Side-chain replacements in a minibinder against a Vogesella phospholipid transport protein

The target is the phospholipid transport system transporter-binding protein from Vogesella.

Target sequence: MSLSRPADGQLALSGILDMDTVAGIQPQLMQAMQGGKLRLDLSAVDKADAAALAMLLGALRQQQQRGGELVLQHLPASLASQAQLYGVAGLLGMPGEQE

Starting binder, the first template: SLSPEEIEAPKQVLVNQVKSLLELFQEQPEYSNRRKVRFLGFIAHLMRFFAIAFGLSEKIIDEVEEALKEETAEKIEEAVELIKKFIKEN

Predicted structure:
């Protein structure tokens, strides 16, 4: 499980993103959320659970609070399904969901 | 043996996720009651995930889910107060 910065304004997560690894990586991810326009590439995430979804929502909220933007790239299908199930897909920047 | 900080650090990060999600929920006053119930259901799901992982009582999560069977403002506020109690106790 790692967070990297392959280019300016670009972040990437890789590996298994579960409760144990989220606890280790979340402080580092949140420290990177300092405003401005950021992109987070998720194409290398192998597994993601509810703690992963919670972490991503927190990062998006912090960017918004600091006047910035966070764009999620290649959101895993499992997280997209969870976000739709719980009605939070719009908060992830996915197409708006009707009730 | 591990220090209390080493045992509590992963739990603390995850309890802070619950707190942060509840704050995000409160920032969405325009959501319908149905959407609010779904969001609080996610928070309850995360709380149960943590309770199982750390061997905590699941009783308060059961109470949140019971409240959320009704899509009324009264039950939504009851669920919010229960989640706040979970945060305080952990």

All structures, and all judgments of whether a replacement strengthens, weakens or preserves binding, are computed rather than measured.

The first mutant is Q17T. In the binder's first helix, Q17 hydrogen-bonds to the target's Q26 and A51 backbone and rests against its A54. Predicted affinity falls, and the template stays. The mutant cannot be placed reliably on the target; threonine is probably too short to span glutamine's partners.

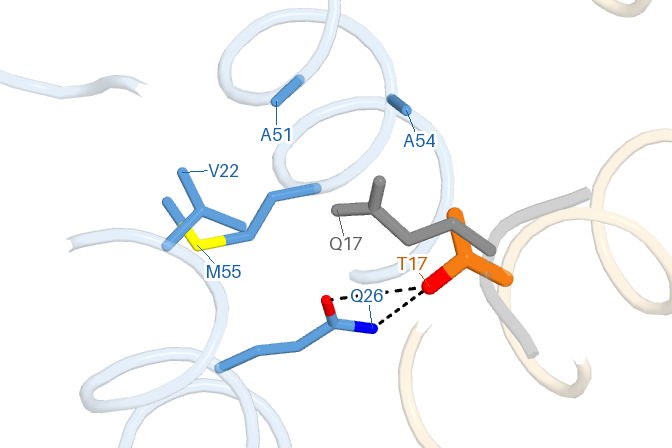
Q17T near target Q26, A51 and A54, with the old side chain gray, the new one orange and target residues blue. Here and below, any dashes link polar atoms that lie close in one sampled model; a bond that most other predictions lack is treated as absent in the text.

S32Y+R38M alters the binder's loop and second helix. S32 hydrogen-bonds to target E99, while R38 bonds to the backbone of target Q84 and L85 and touches Y86. This mutant ranks worse. With no dependable model of the complex, the cause is uncertain: lost positive charge or a bulkier loop could each contribute.

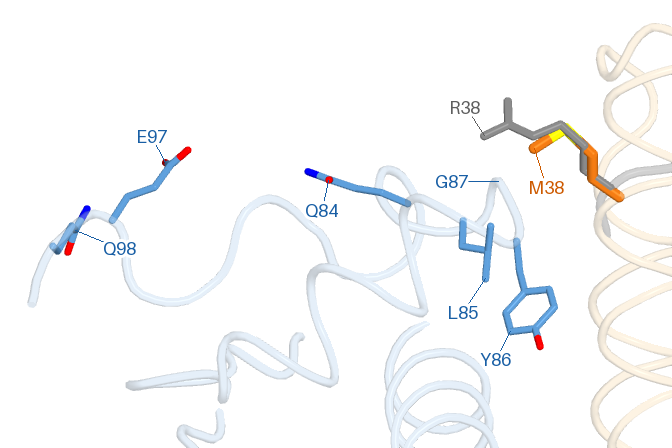
R38M beside target Q84, L85 and Y86.

L14Y replaces a first-helix leucine that leans on target M19. Predicted affinity is far higher, and the mutant becomes the template. Tyrosine covers target M19, V22 and A23 and hydrogen-bonds to the backbone of M19 and A23. Elsewhere, binder R35 reaches target G87 and binder F42 reaches target L57. The broad ring probably buries more of the nonpolar patch around M19 than leucine can.

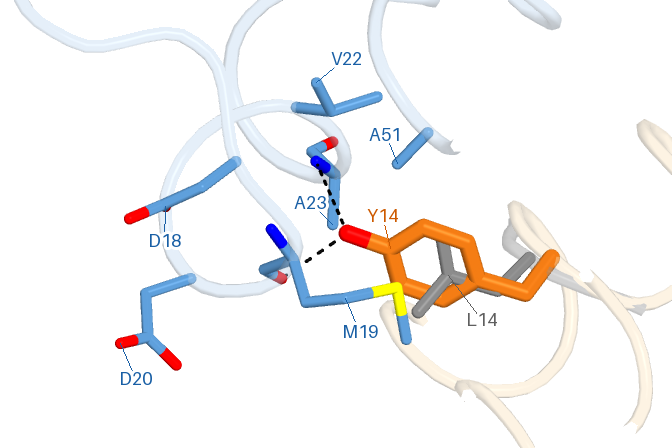
L14Y with target M19, V22 and A23.

S20T+A53K changes two marginal contacts: S20 in the first helix grazes target G58 and R61, and A53 in the second grazes target M19. The mutant ranks better, and both replacements are carried forward. T20 remains peripheral, but K53 lies along target M19 and forms a salt bridge with D20. Lysine's greasy stem and charged tip plausibly suit those neighbors, although its contribution is not isolated.

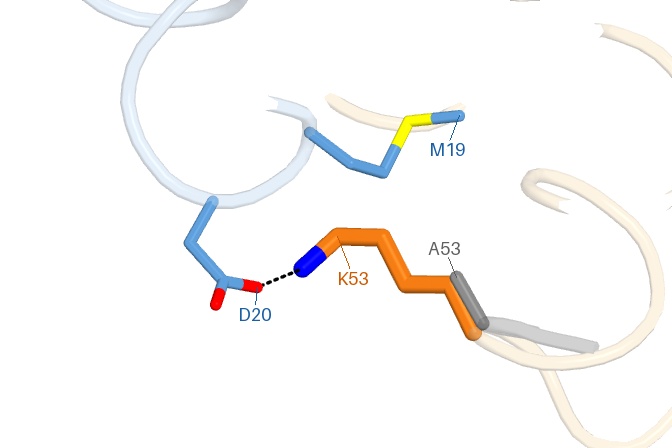
A53K next to target M19 and D20.

F42D+F50I replaces two second-helix rings. F42 sits among target A50, L53, A54, L57 and Y86, whereas F50 only brushes target M19. By the model, this mutant is far less likely to bind. No trustworthy complex emerges. Burying a carboxylate among nonpolar side chains is generally costly, which makes F42D the likelier cause.

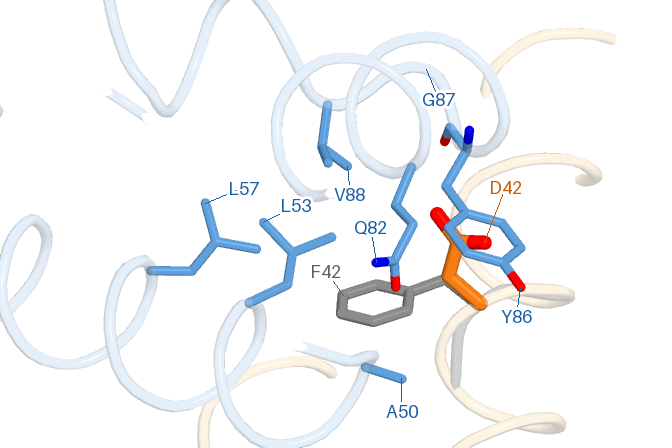
F42D, overlaid on the template's pose, among target A50, L53, L57 and Y86.

In L24W+K53I, the first-helix leucine starts out against target L57, R61 and L91, and the lysine against target M19 and D20. Predicted affinity falls sharply. W24 keeps the same partners and I53 still meets target M19, but the bridge to D20 is gone, and binder L21 leaves target A54. Both the missing charge and tryptophan's bulk may matter.

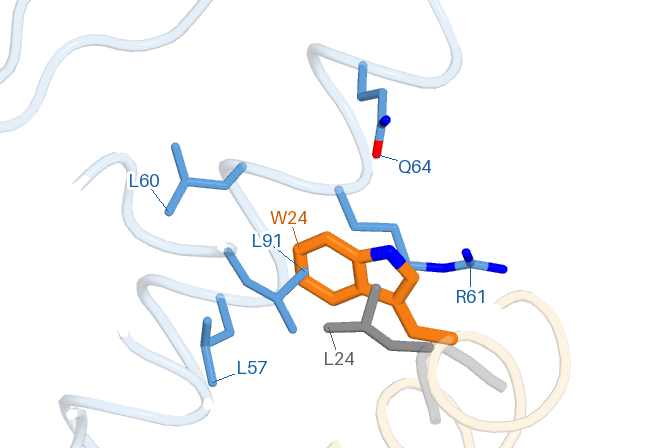
L24W against target L57, R61 and L91.

F42W+L46V enlarges the ring in the target's nonpolar patch around L53 and shortens a second-helix leucine that touches target A51. The pair ranks far worse. W42 trades target A50 for V88, V46 makes little contact, and binder Y14 loses its bond to target A23. The larger ring may shift how the helices sit, while valine may leave a gap.

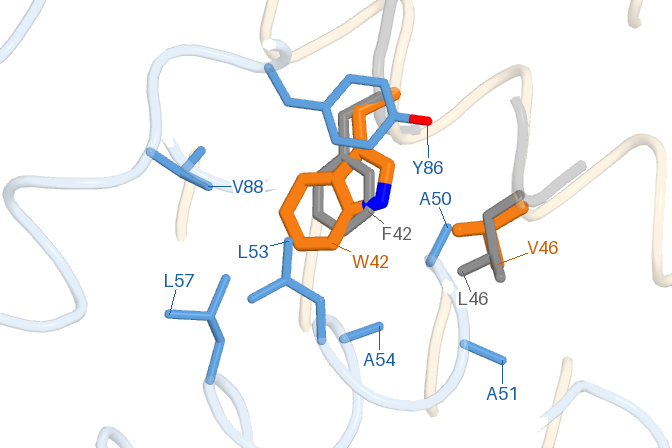
F42W+L46V with target A50, A51, L53, Y86 and V88.

V13Y+F42W combines the same tryptophan with a replacement at first-helix V13, which contacts target A23 and Q26. Predicted affinity is much lower. Y13 adds target V22, but binder Y14 loses target A23 and binder Q17 loses its hydrogen bond to target Q26. Crowding is a reasonable inference. Tryptophan is common to both setbacks, though neither tests it alone.

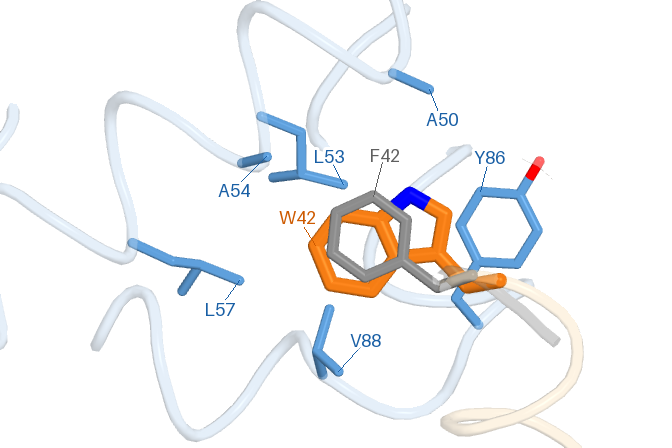
F42W among target L53, A54, L57, Y86 and V88.

E27W replaces a glutamate late in the first helix that forms a salt bridge with target R61. The model finds binding far less likely. Tryptophan holds no lasting contact, and binder R35 loses its bridge to target E99. This position appears to reward charge pairing and offer a large ring little to lie against.

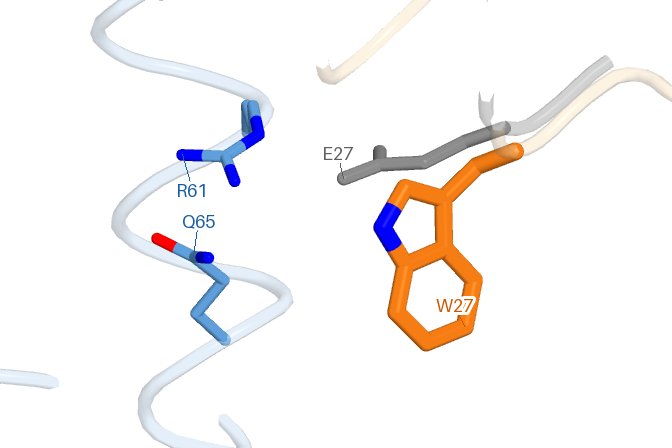
E27W near target R61 and Q65.

E23S+F42L removes the first helix's other salt bridge to target R61 and shrinks the residue facing the target's L53 patch. Predicted affinity is about the same, so the template is retained. S23 hardly reaches R61, L42 keeps only target L53 and Y86, and binder L46 gains target A54. Leucine seems an adequate nonpolar filler, and binder E27 may suffice to pair with the arginine.

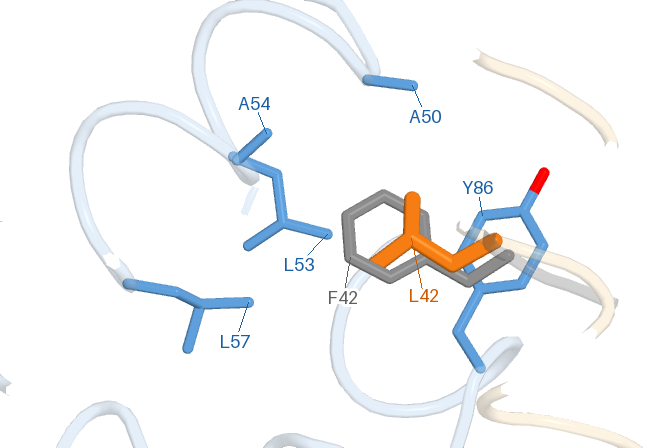
F42L with target A50, L53, A54, L57 and Y86.

L24F+F39Y changes two residues that share target L91. L24 also meets target L57 and R61; F39, in the second helix, touches target V88 and makes a backbone hydrogen bond with Y86. The mutant ranks worse. F24 retains its partners, but Y39 keeps only V88. The added hydroxyl may fit this nonpolar spot poorly, or the ring at 24 may crowd it.

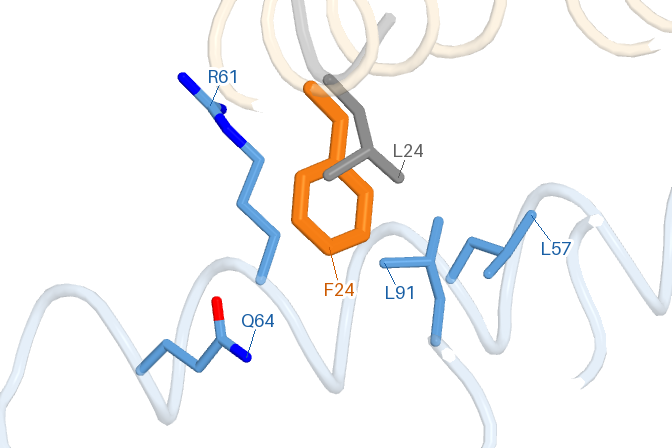
L24F beside target L57, R61 and L91.

L24Q+R35F makes that same leucine polar and replaces a second-helix arginine paired with target E97 and E99. Predicted affinity falls a long way. Q24 touches only target R61, F35 rests on target G87, and binder S32 and R38 lose hydrogen bonds to target E99 and Q98, respectively. The mutant probably gives up both nonpolar burial and its hold on the target's acidic tail.

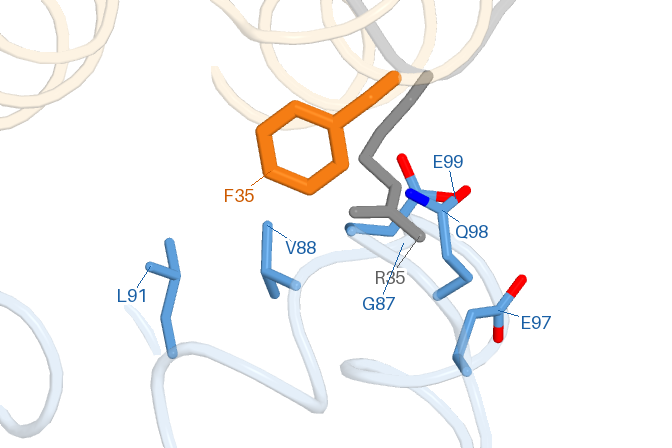
R35F near target G87, E97, Q98 and E99.

Q17W+L21I alters the middle of the first helix, where Q17 bonds to target Q26 and A51, and L21 contacts target A54 and L57. It ranks far worse. I21 preserves leucine's contacts, while W17 lies against target V22, Q26 and A51 without either hydrogen bond. Together with Q17T, this suggests that the position needs glutamine's reach and its amide.

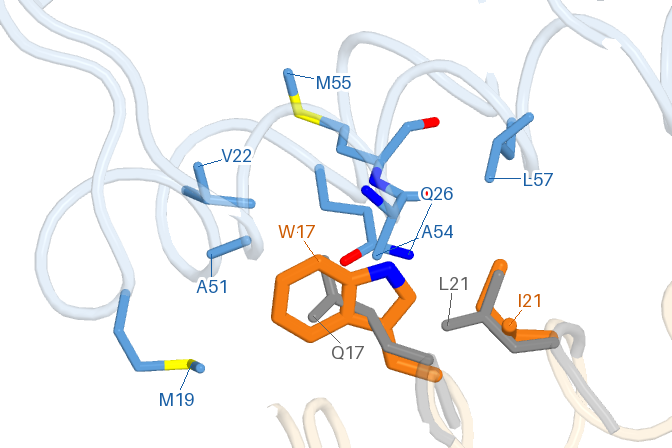
Q17W+L21I with target V22, Q26, A51, A54 and L57.

Y14I+F42S removes the ring covering target M19, V22 and A23, along with the ring in the target's L53 patch. Binding is much less likely, by the model. I14 reaches only target M19 and S42 only target Y86, which gains a hydrogen bond from binder H45. Uncovering both nonpolar patches probably outweighs that gain.

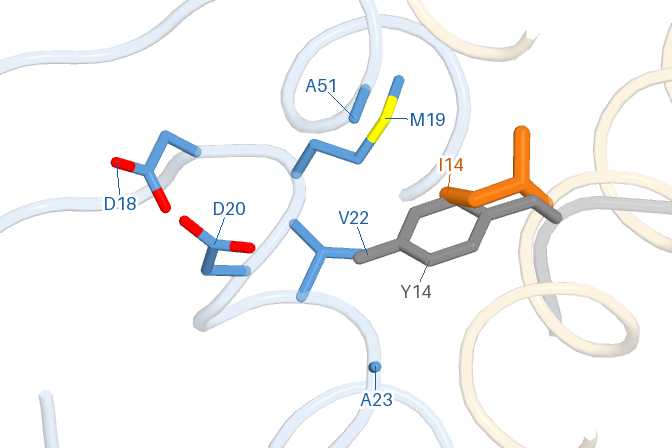
Y14I beside target M19, V22 and A23.

F49N+F50I changes adjacent second-helix residues. F49 contacts target M19, D49 and A50, and F50 skims target M19. Predicted affinity rises, and the pair joins the template. N49 touches only M19, I50 stays marginal, and binder Y14 gains target A51. Less bulk may let the tyrosine settle closer, but the contacts give no clear explanation.

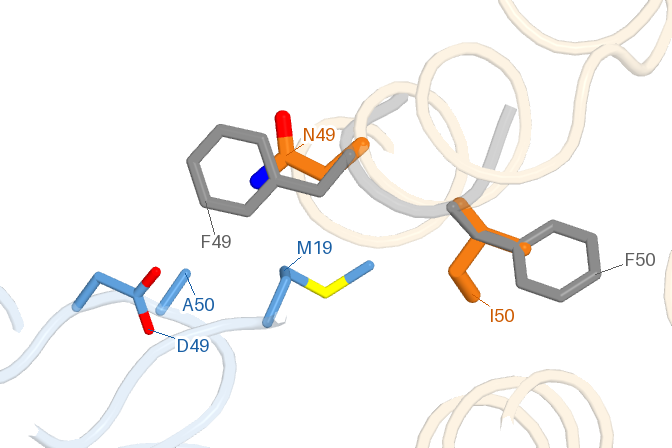
F49N+F50I near target M19, D49 and A50.

Y14F takes the hydroxyl from a residue that bonds to the backbone of target M19 and A23 and also touches V22 and A51. The ranking is essentially unchanged, and tyrosine stays. Phenylalanine loses the hydrogen bonds and A51 but still covers M19, V22 and A23. The ring therefore seems to supply most of the benefit of L14Y.

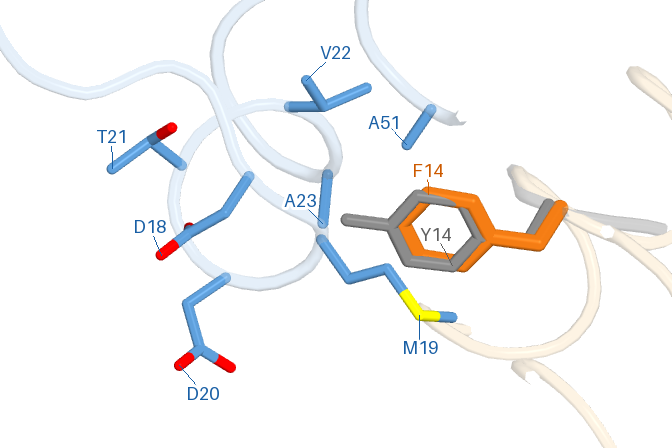
Y14F with target M19, V22, A23 and A51.

Y14Q+L46Y removes that ring and adds one at L46, which only brushes target A50, A51 and A54. Predicted affinity holds roughly steady, and neither replacement is kept. Q14 touches just target A23, while Y46 spreads over target M19, A50, A51 and A54. Binder Q17 loses A51 and A54. A ring from the second helix may compensate for one lost from the first.

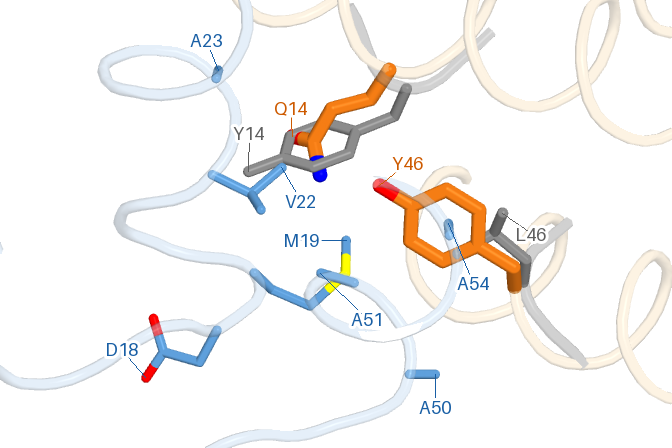
Y14Q+L46Y among target M19, A23, A50, A51 and A54.

N49L replaces the asparagine resting on target M19. The model finds binding about equally likely, so the template stands. Leucine makes the same contact, suggesting that polarity matters little here for a side chain of this size.

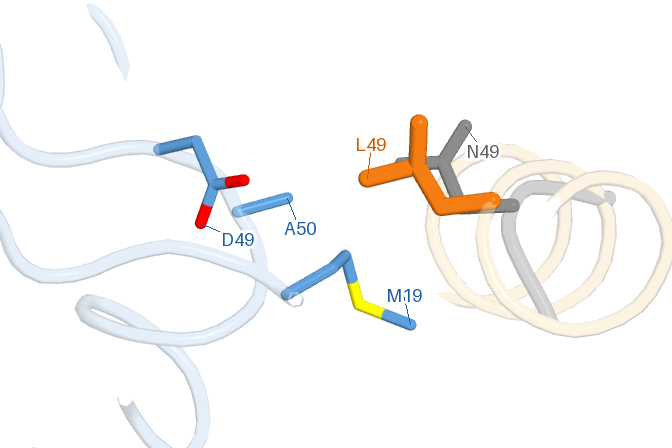
N49L beside target M19, D49 and A50.

R38K+F42L changes the arginine bonded to the backbone of target Q84, L85 and Q98, and the phenylalanine in the target's L53 patch. It ranks about level with the template and is not carried forward. K38 touches target Y86 without those bonds, L42 keeps target L53 and Y86, and binder R35 gains a bond to the target's G87 backbone. Set beside S32Y+R38M, this hints that positive charge at 38 matters more than particular hydrogen bonds.

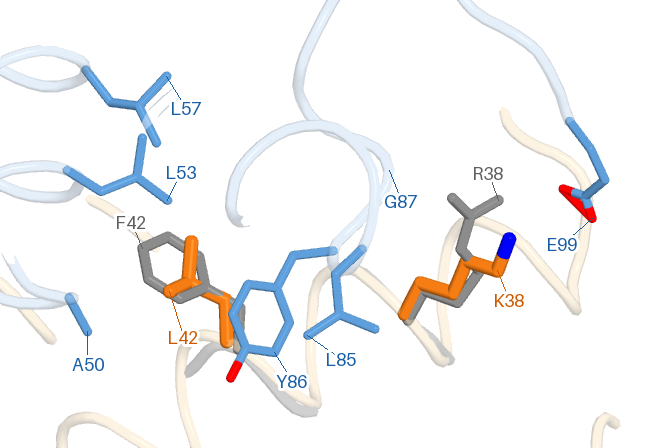
R38K+F42L with target L53, L85, Y86 and G87.

The best design overall carries L14Y+S20T+F49N+F50I+A53K. It ranks far better than the start, and its interface is predicted with confidence.

Final sequence: SLSPEEIEAPKQVYVNQVKTLLELFQEQPEYSNRRKVRFLGFIAHLMRNIAIKFGLSEKIIDEVEEALKEETAEKIEEAVELIKKFIKEN

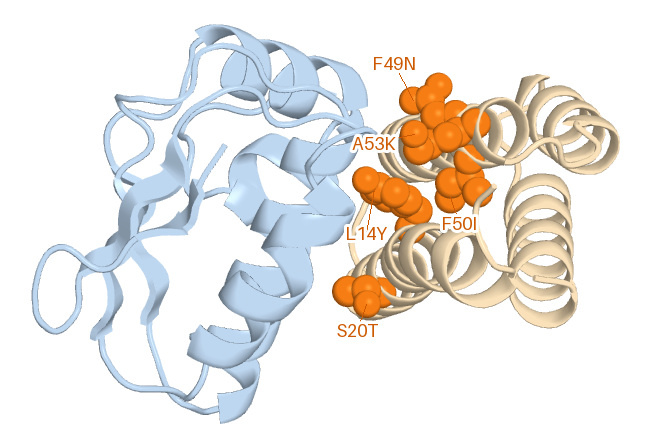
The whole final complex, with the target pale blue, the binder pale orange and side chains that differ from the start as orange spheres.

The predictions favor a binder that covers the target's nonpolar surface with side chains of fitting size. Binder position 14 prefers tyrosine or phenylalanine over target M19, V22 and A23, though a ring at binder 46 may substitute. Position 42 accepts phenylalanine or leucine against target L53 and Y86, with binder L21, L24 and F39 covering the neighboring surface. Binder 17 does best as glutamine, bonded to target Q26 and A51.

Around this core, the predictions favor complementary charges: binder E27 with target R61, binder K53 with target D20, and binder R35 and a basic residue at 38 near the target's acidic tail. Binder 49 accepts asparagine or leucine, and 23 appears tolerant. They argue against threonine or tryptophan at 17 and tryptophan at 27. On the less direct evidence of paired replacements, they also discourage polar residues or tryptophan at 24 and 42, added bulk at 13, 24 and 39, and removing the positive charges.